The target is a Gfo/Idh/MocA-like oxidoreductase N-terminal domain-containing protein from an unclassified Flavihumibacter.

Target sequence, possibly a single domain: MKNLLIGGLILGESPAGTSWKLDLQQHKDCIIRKIYTADPAAANSIRQAFPDAELVFEGNELLEDQEISLVLVVPPLPVQAPSIGKMLASGKHVRIV

Starting antibody Fv, numbered sequentially along its heavy (H:) and light (L:) chains: VH: QVQLVQSGAEVKKPGSSVKVSCKASGGNIINLLISWVRQAPGQGLEWMGWILPKEDFTNYAQKFQGRVIITADESSNTAYMELNSLKSEDTAVYYCAKTKIEFDEENGLISPVALDIWGQGTMVTVSS VL: DIVLTQTPLSLPVSLGDQASISCRSSQSLVGFDGISYLHWYLQKPGQSPKLLIYKVSNRASGVPDRFSGSGSGTDFTLKISRVEAEDLGVYFCSQYNAFNLDTFGAGTKLELK

Every structure here, and every verdict on whether binding rises, falls or stays put, comes from computation rather than measurement.

We begin with a candidate that combines H:P112F and L:L101I. The proline, in CDR-H3, rests against H93 of the target (whose residues carry no prefix), while the leucine, in CDR-L3, has no steady contact. This variant shows far poorer predicted binding, and the starting design remains the current lead. No reliable complex emerges. Trading a rigid proline for a bulky ring may disrupt the loop, but we cannot separate the two edits.

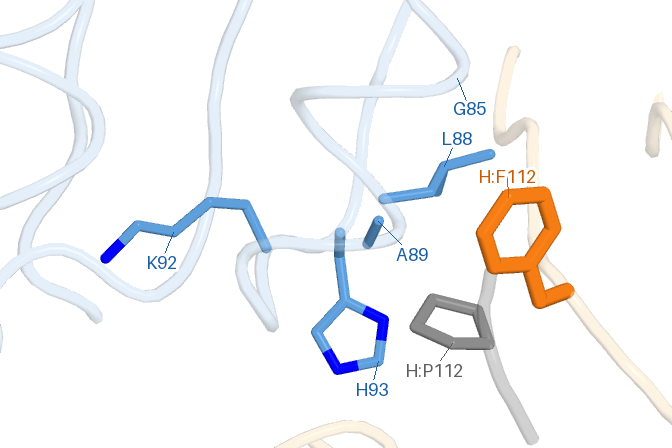
H:P112F near L88, K92 and H93, with the old side chain gray, the new one orange and target residues blue. Throughout, dashed lines are the polar contacts of just the one model drawn; the text follows the consensus of the predictions, so the two can differ.

Next comes H:L52I, in CDR-H2, where leucine lies against G85, K86 and A89 on a target helix. For this variant, the predicted affinity declines. Isoleucine reaches the same residues, yet H:L109 loses R95 and H:S111 stops packing against H93. Branching closer to the backbone may shift how the antibody sits.

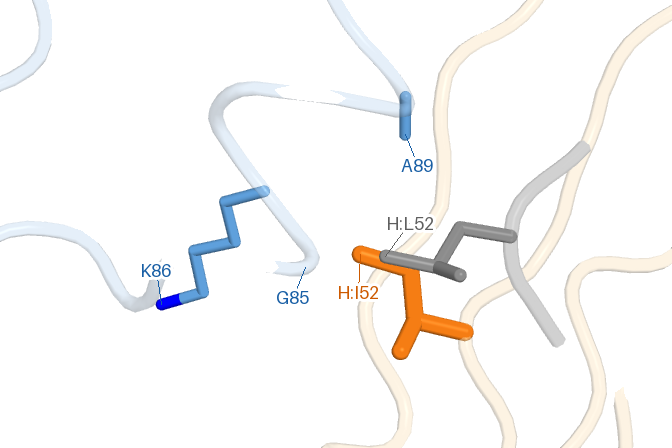
H:L52I beside G85, K86 and A89.

L:F99L replaces a CDR-L3 ring that leans on Q66, in a target loop. The predicted outcome for target engagement is essentially no change, so we keep the phenylalanine. Leucine only grazes Q66; elsewhere, L:A98 gains a backbone hydrogen bond to G91 and H:L52 loses A89. The ring appears dispensable, or these shifts may cancel.

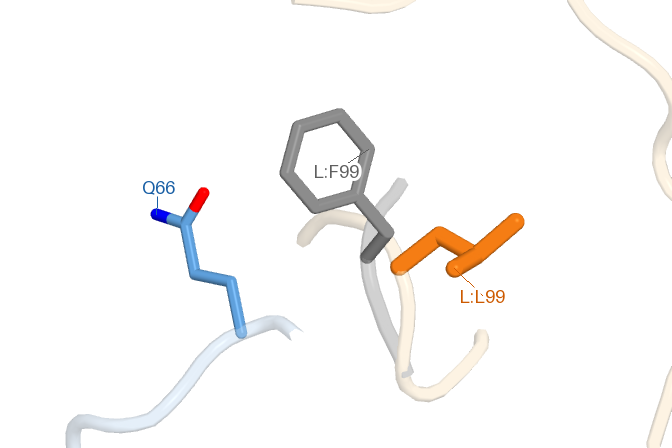
L:F99L beside Q66.

Now take H:L33F, in CDR-H1, where leucine touches A89. The variant shows poorer modelled binding. Phenylalanine reaches G85 and L88 as well as A89, and H:W50 picks up L88, but H:L52 loses K86 and A89. The larger ring probably makes its contacts at its neighbor's expense.

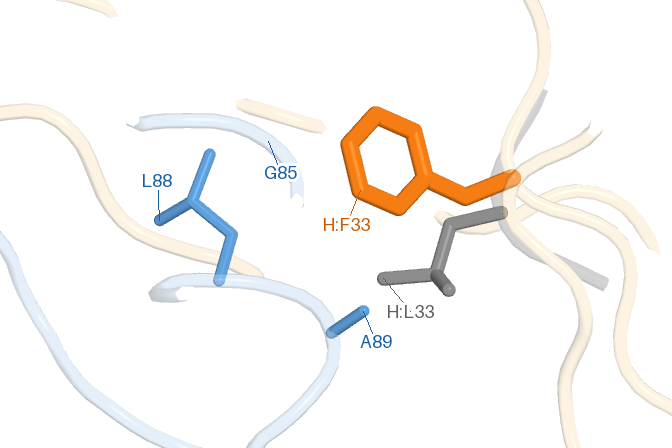
H:L33F against G85, L88 and A89.

With L:Y96S we edit a CDR-L3 tyrosine that lies against G91 and hydrogen-bonds to its backbone. Here the computed affinity drops. Serine gives up both interactions and merely brushes H93. It still has a hydroxyl, but presumably cannot reach the backbone that glycine leaves exposed.

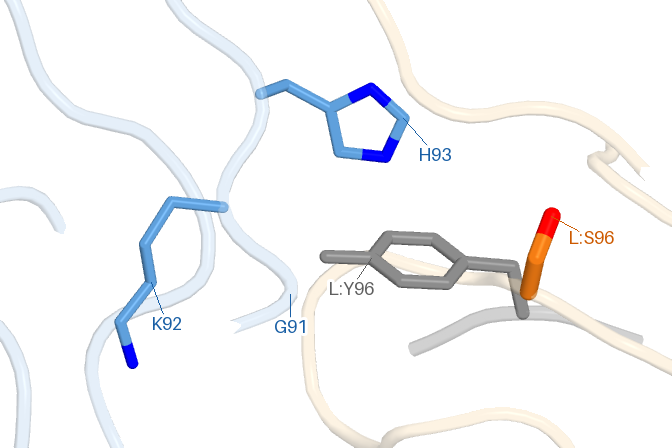
L:Y96S near G91, K92 and H93.

H:E55Q swaps acid for amide at a CDR-H2 position touching K86. The predicted result for engagement is a large loss, with no dependable placement of the antibody. Glutamine is nearly the same size as glutamate, so the likely cause is the missing negative charge opposite the lysine.

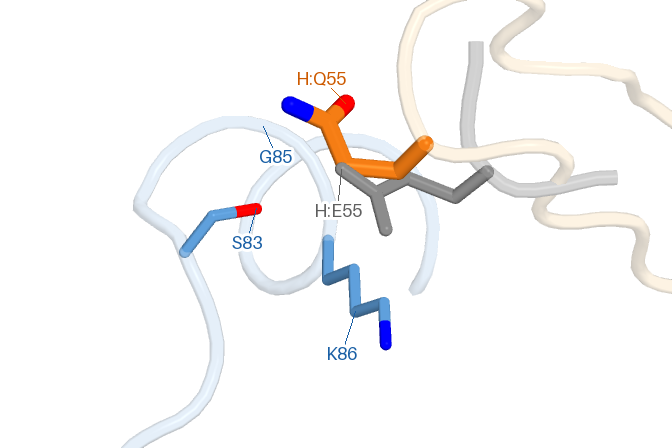
H:E55Q near S83, G85 and K86.

The next candidate pairs H:L109F with H:I110D in CDR-H3. The leucine lies along R95, while the isoleucine contacts I84 and L88 and forms a backbone hydrogen bond with V94. The variant shows much weaker predicted binding, and its position on the target becomes uncertain. Burying aspartate against hydrophobic residues is a plausible cost, although neither edit is tested alone.

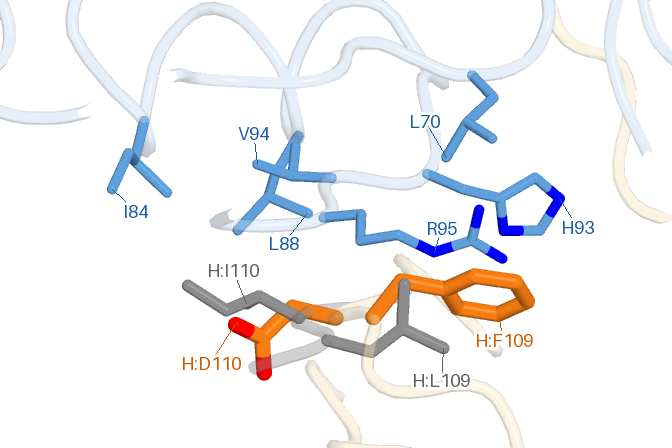
H:L109F and H:I110D among I84, L88, V94 and R95.

Back in CDR-L3, L:A98P replaces an alanine that touches S69. For this variant, the predicted affinity improves, and it becomes the current lead. Proline settles against S90 and G91, where the helix ends. Meanwhile H:N107 gains a backbone hydrogen bond to R95, and H:I110 loses I84. Proline restricts the backbone, so it may hold the loop in a shape that suits this turn.

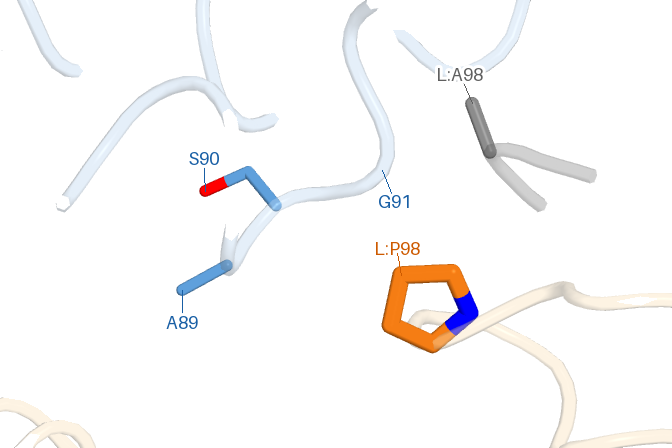
L:A98P near A89, S90 and G91, with the old binder laid onto the new pose.

On that background, H:L52F puts a ring in place of the leucine touching G85, K86 and A89. The modelled effect on engagement is a loss. Phenylalanine keeps G85 and A89 but lets go of K86. Together with the isoleucine result, this suggests that shape matters here, and hydrophobicity alone is not enough.

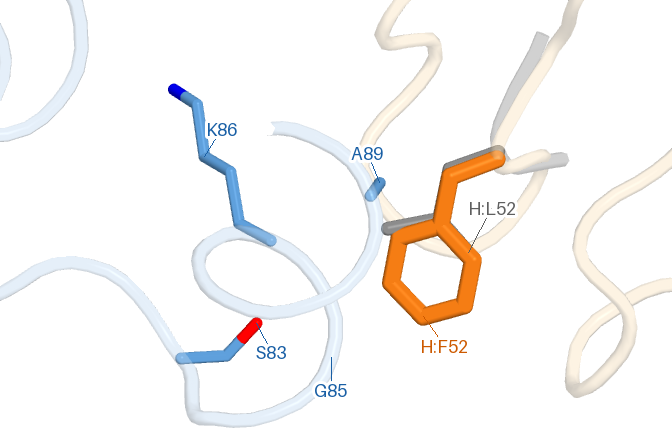
H:L52F beside G85, K86 and A89.

L:D33Y changes a CDR-L1 aspartate with no steady target contact. The variant shows weaker computed binding. Tyrosine meets the target's H27 and hydrogen-bonds to R95. H:W50 and L:Y96 gain hydrogen bonds to the target backbone, and H:F57 reaches S90. However, H:L33 loses A89, H:L52 loses K86 and H:P112 loses L88. The new contacts seem to pull the antibody out of its fit along the helix.

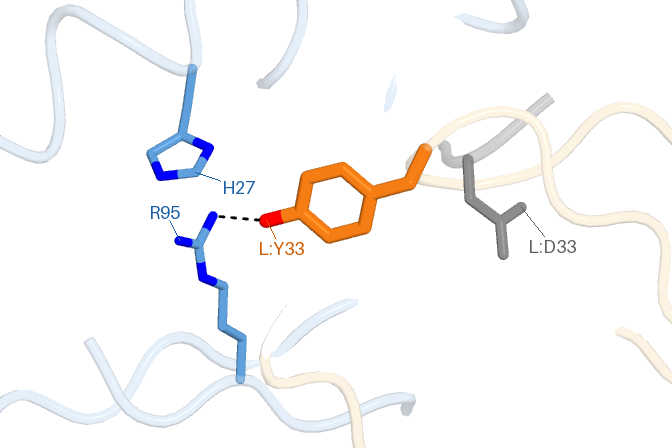
L:D33Y near the target's H27 and R95.

Now consider H:L109Y together with L:S28M. The leucine rests on R95, and the serine, in CDR-L1, just skims N3. For this pair, the predicted affinity falls. Tyrosine contacts L70 and R95 and hydrogen-bonds to the arginine, while methionine finds no steady partner. L:P98 loses S90 and L:F99 loses E64. That loosening of CDR-L3 may outweigh the gains, though either edit could be responsible.

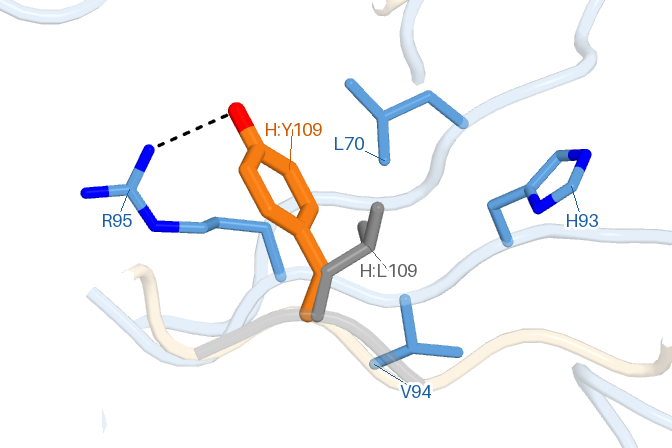
H:L109Y near L70, H93, V94 and R95.

L:G31E adds a side chain to a CDR-L1 glycine that has no lasting contact with the target. Predicted engagement is about the same, and the edit is not kept. Glutamate touches H93 but forms no hydrogen bond, so the contact may only repay the cost of shielding its charge from water.

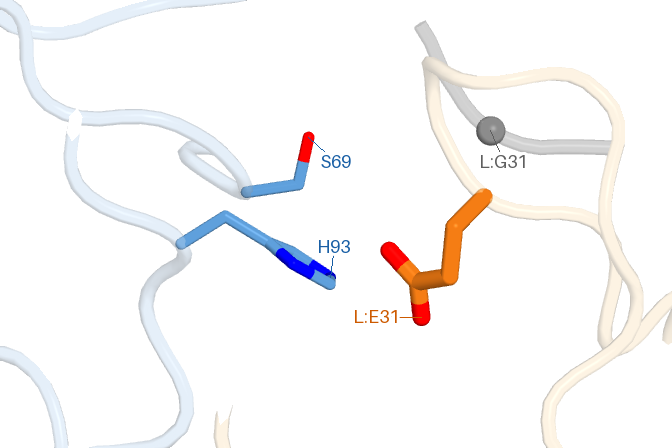
L:G31E near S69 and H93.

We return to CDR-H3 with H:D104E and H:G108N. The aspartate has no steady contact, and in the current lead the glycine only brushes V94, R95 and I96. This variant shows better predicted binding, and both edits enter the current lead. Glutamate still has no steady partner, while asparagine rests against I96 and forms a backbone-to-backbone hydrogen bond with it. Glycine made that bond in the starting design, so a less flexible residue may be steadying the pairing with this target strand. Still, we cannot credit either edit alone.

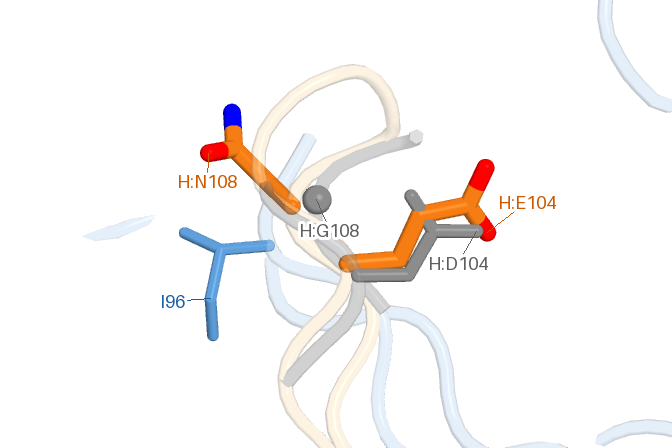
H:G108N and H:D104E, with the target's I96.

Next door, H:N107I replaces an asparagine that holds R95 through a backbone hydrogen bond. The computed affinity holds steady, and asparagine stays. Isoleucine preserves the bond, which probably explains why such a different side chain is tolerated.

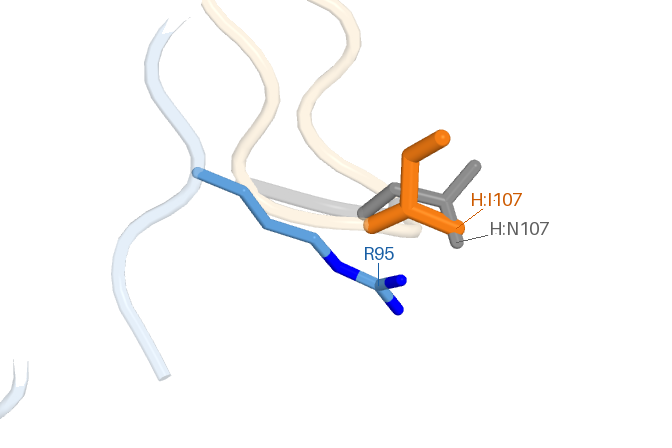
H:N107I beside R95.

L:Y37D replaces a CDR-L1 tyrosine lying against H93. The predicted outcome for engagement is no real change, so the current lead stands. Aspartate hydrogen-bonds to the histidine, apparently a fair exchange for the ring's packing.

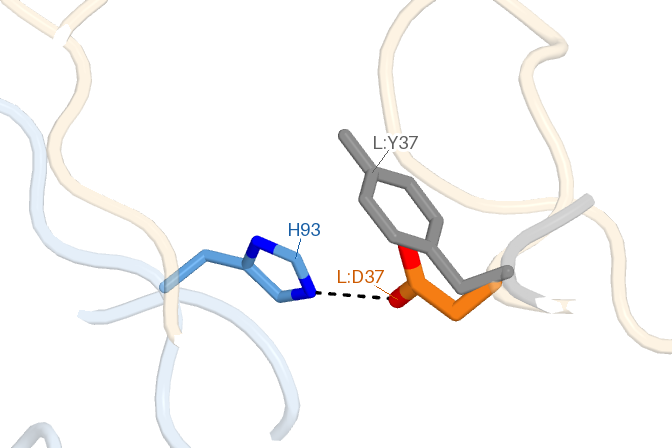
L:Y37D beside H93.

We revisit H:L52I on the current lead, where leucine touches G85 and K86. The variant shows far poorer predicted binding. Isoleucine keeps both and adds A89, while H:F57 loses A89. It may be crowding that ring away from the helix, although the contacts do not explain the size of the drop.

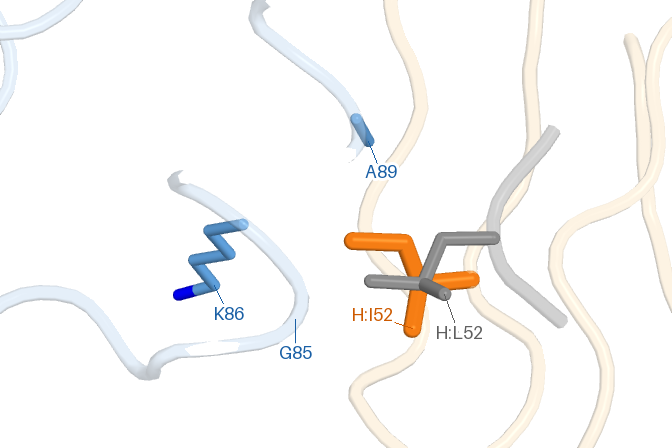
H:L52I against G85, K86 and A89.

The best design overall carries L:A98P, H:D104E and H:G108N. It is predicted to bind far better than the start, with a confidently modelled interface.

Its sequence is: VH: QVQLVQSGAEVKKPGSSVKVSCKASGGNIINLLISWVRQAPGQGLEWMGWILPKEDFTNYAQKFQGRVIITADESSNTAYMELNSLKSEDTAVYYCAKTKIEFEEENNLISPVALDIWGQGTMVTVSS VL: DIVLTQTPLSLPVSLGDQASISCRSSQSLVGFDGISYLHWYLQKPGQSPKLLIYKVSNRASGVPDRFSGSGSGTDFTLKISRVEAEDLGVYFCSQYNPFNLDTFGAGTKLELK

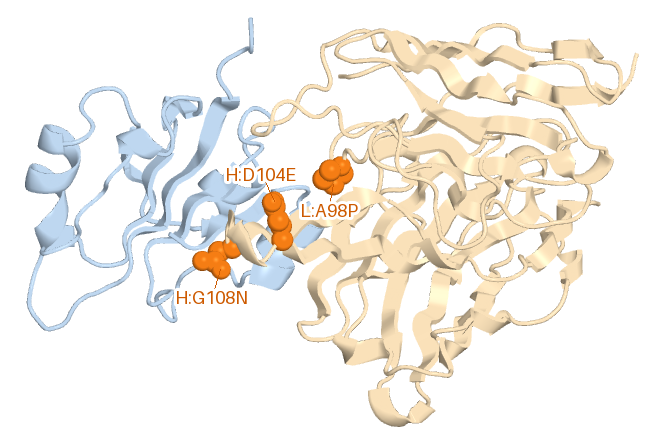
The final complex, target pale blue and binder pale orange, with side chains that differ from the start as orange spheres.

So what does this target want? Along the helix, the predictions favor a closely fitted hydrophobic surface: leucines at H:33 and H:52, the rings of H:W50 and H:F57 against A89, and H:I101, H:I110 and H:P112 against L88. They also favor a negative charge at H:55, where glutamate in the final model forms a salt bridge with K86 and a hydrogen bond with S83.

Along the strand from H93 to I96, the favored design uses backbone hydrogen bonds from H:N107, H:N108 and H:I110, with H:L109 against R95 and H:S111 hydrogen-bonding to H93. Between helix and strand, the predictions prefer proline at L:98 and the reach of tyrosine at L:96. L:F32 covers L5, L70 and H93, but its replacement is untested. There is latitude at L:31, L:37, L:99 and H:107, at least for the substitutions tried.

The predictions argue against rings at H:33, H:52 or L:33, isoleucine at H:52, neutralizing H:55 and shortening L:96. Less certainly, because the edits come in pairs, they discourage rings at H:109 or H:112 and a charge at H:110. Above all, they favor preserving the fit along the helix over adding contacts that disturb it.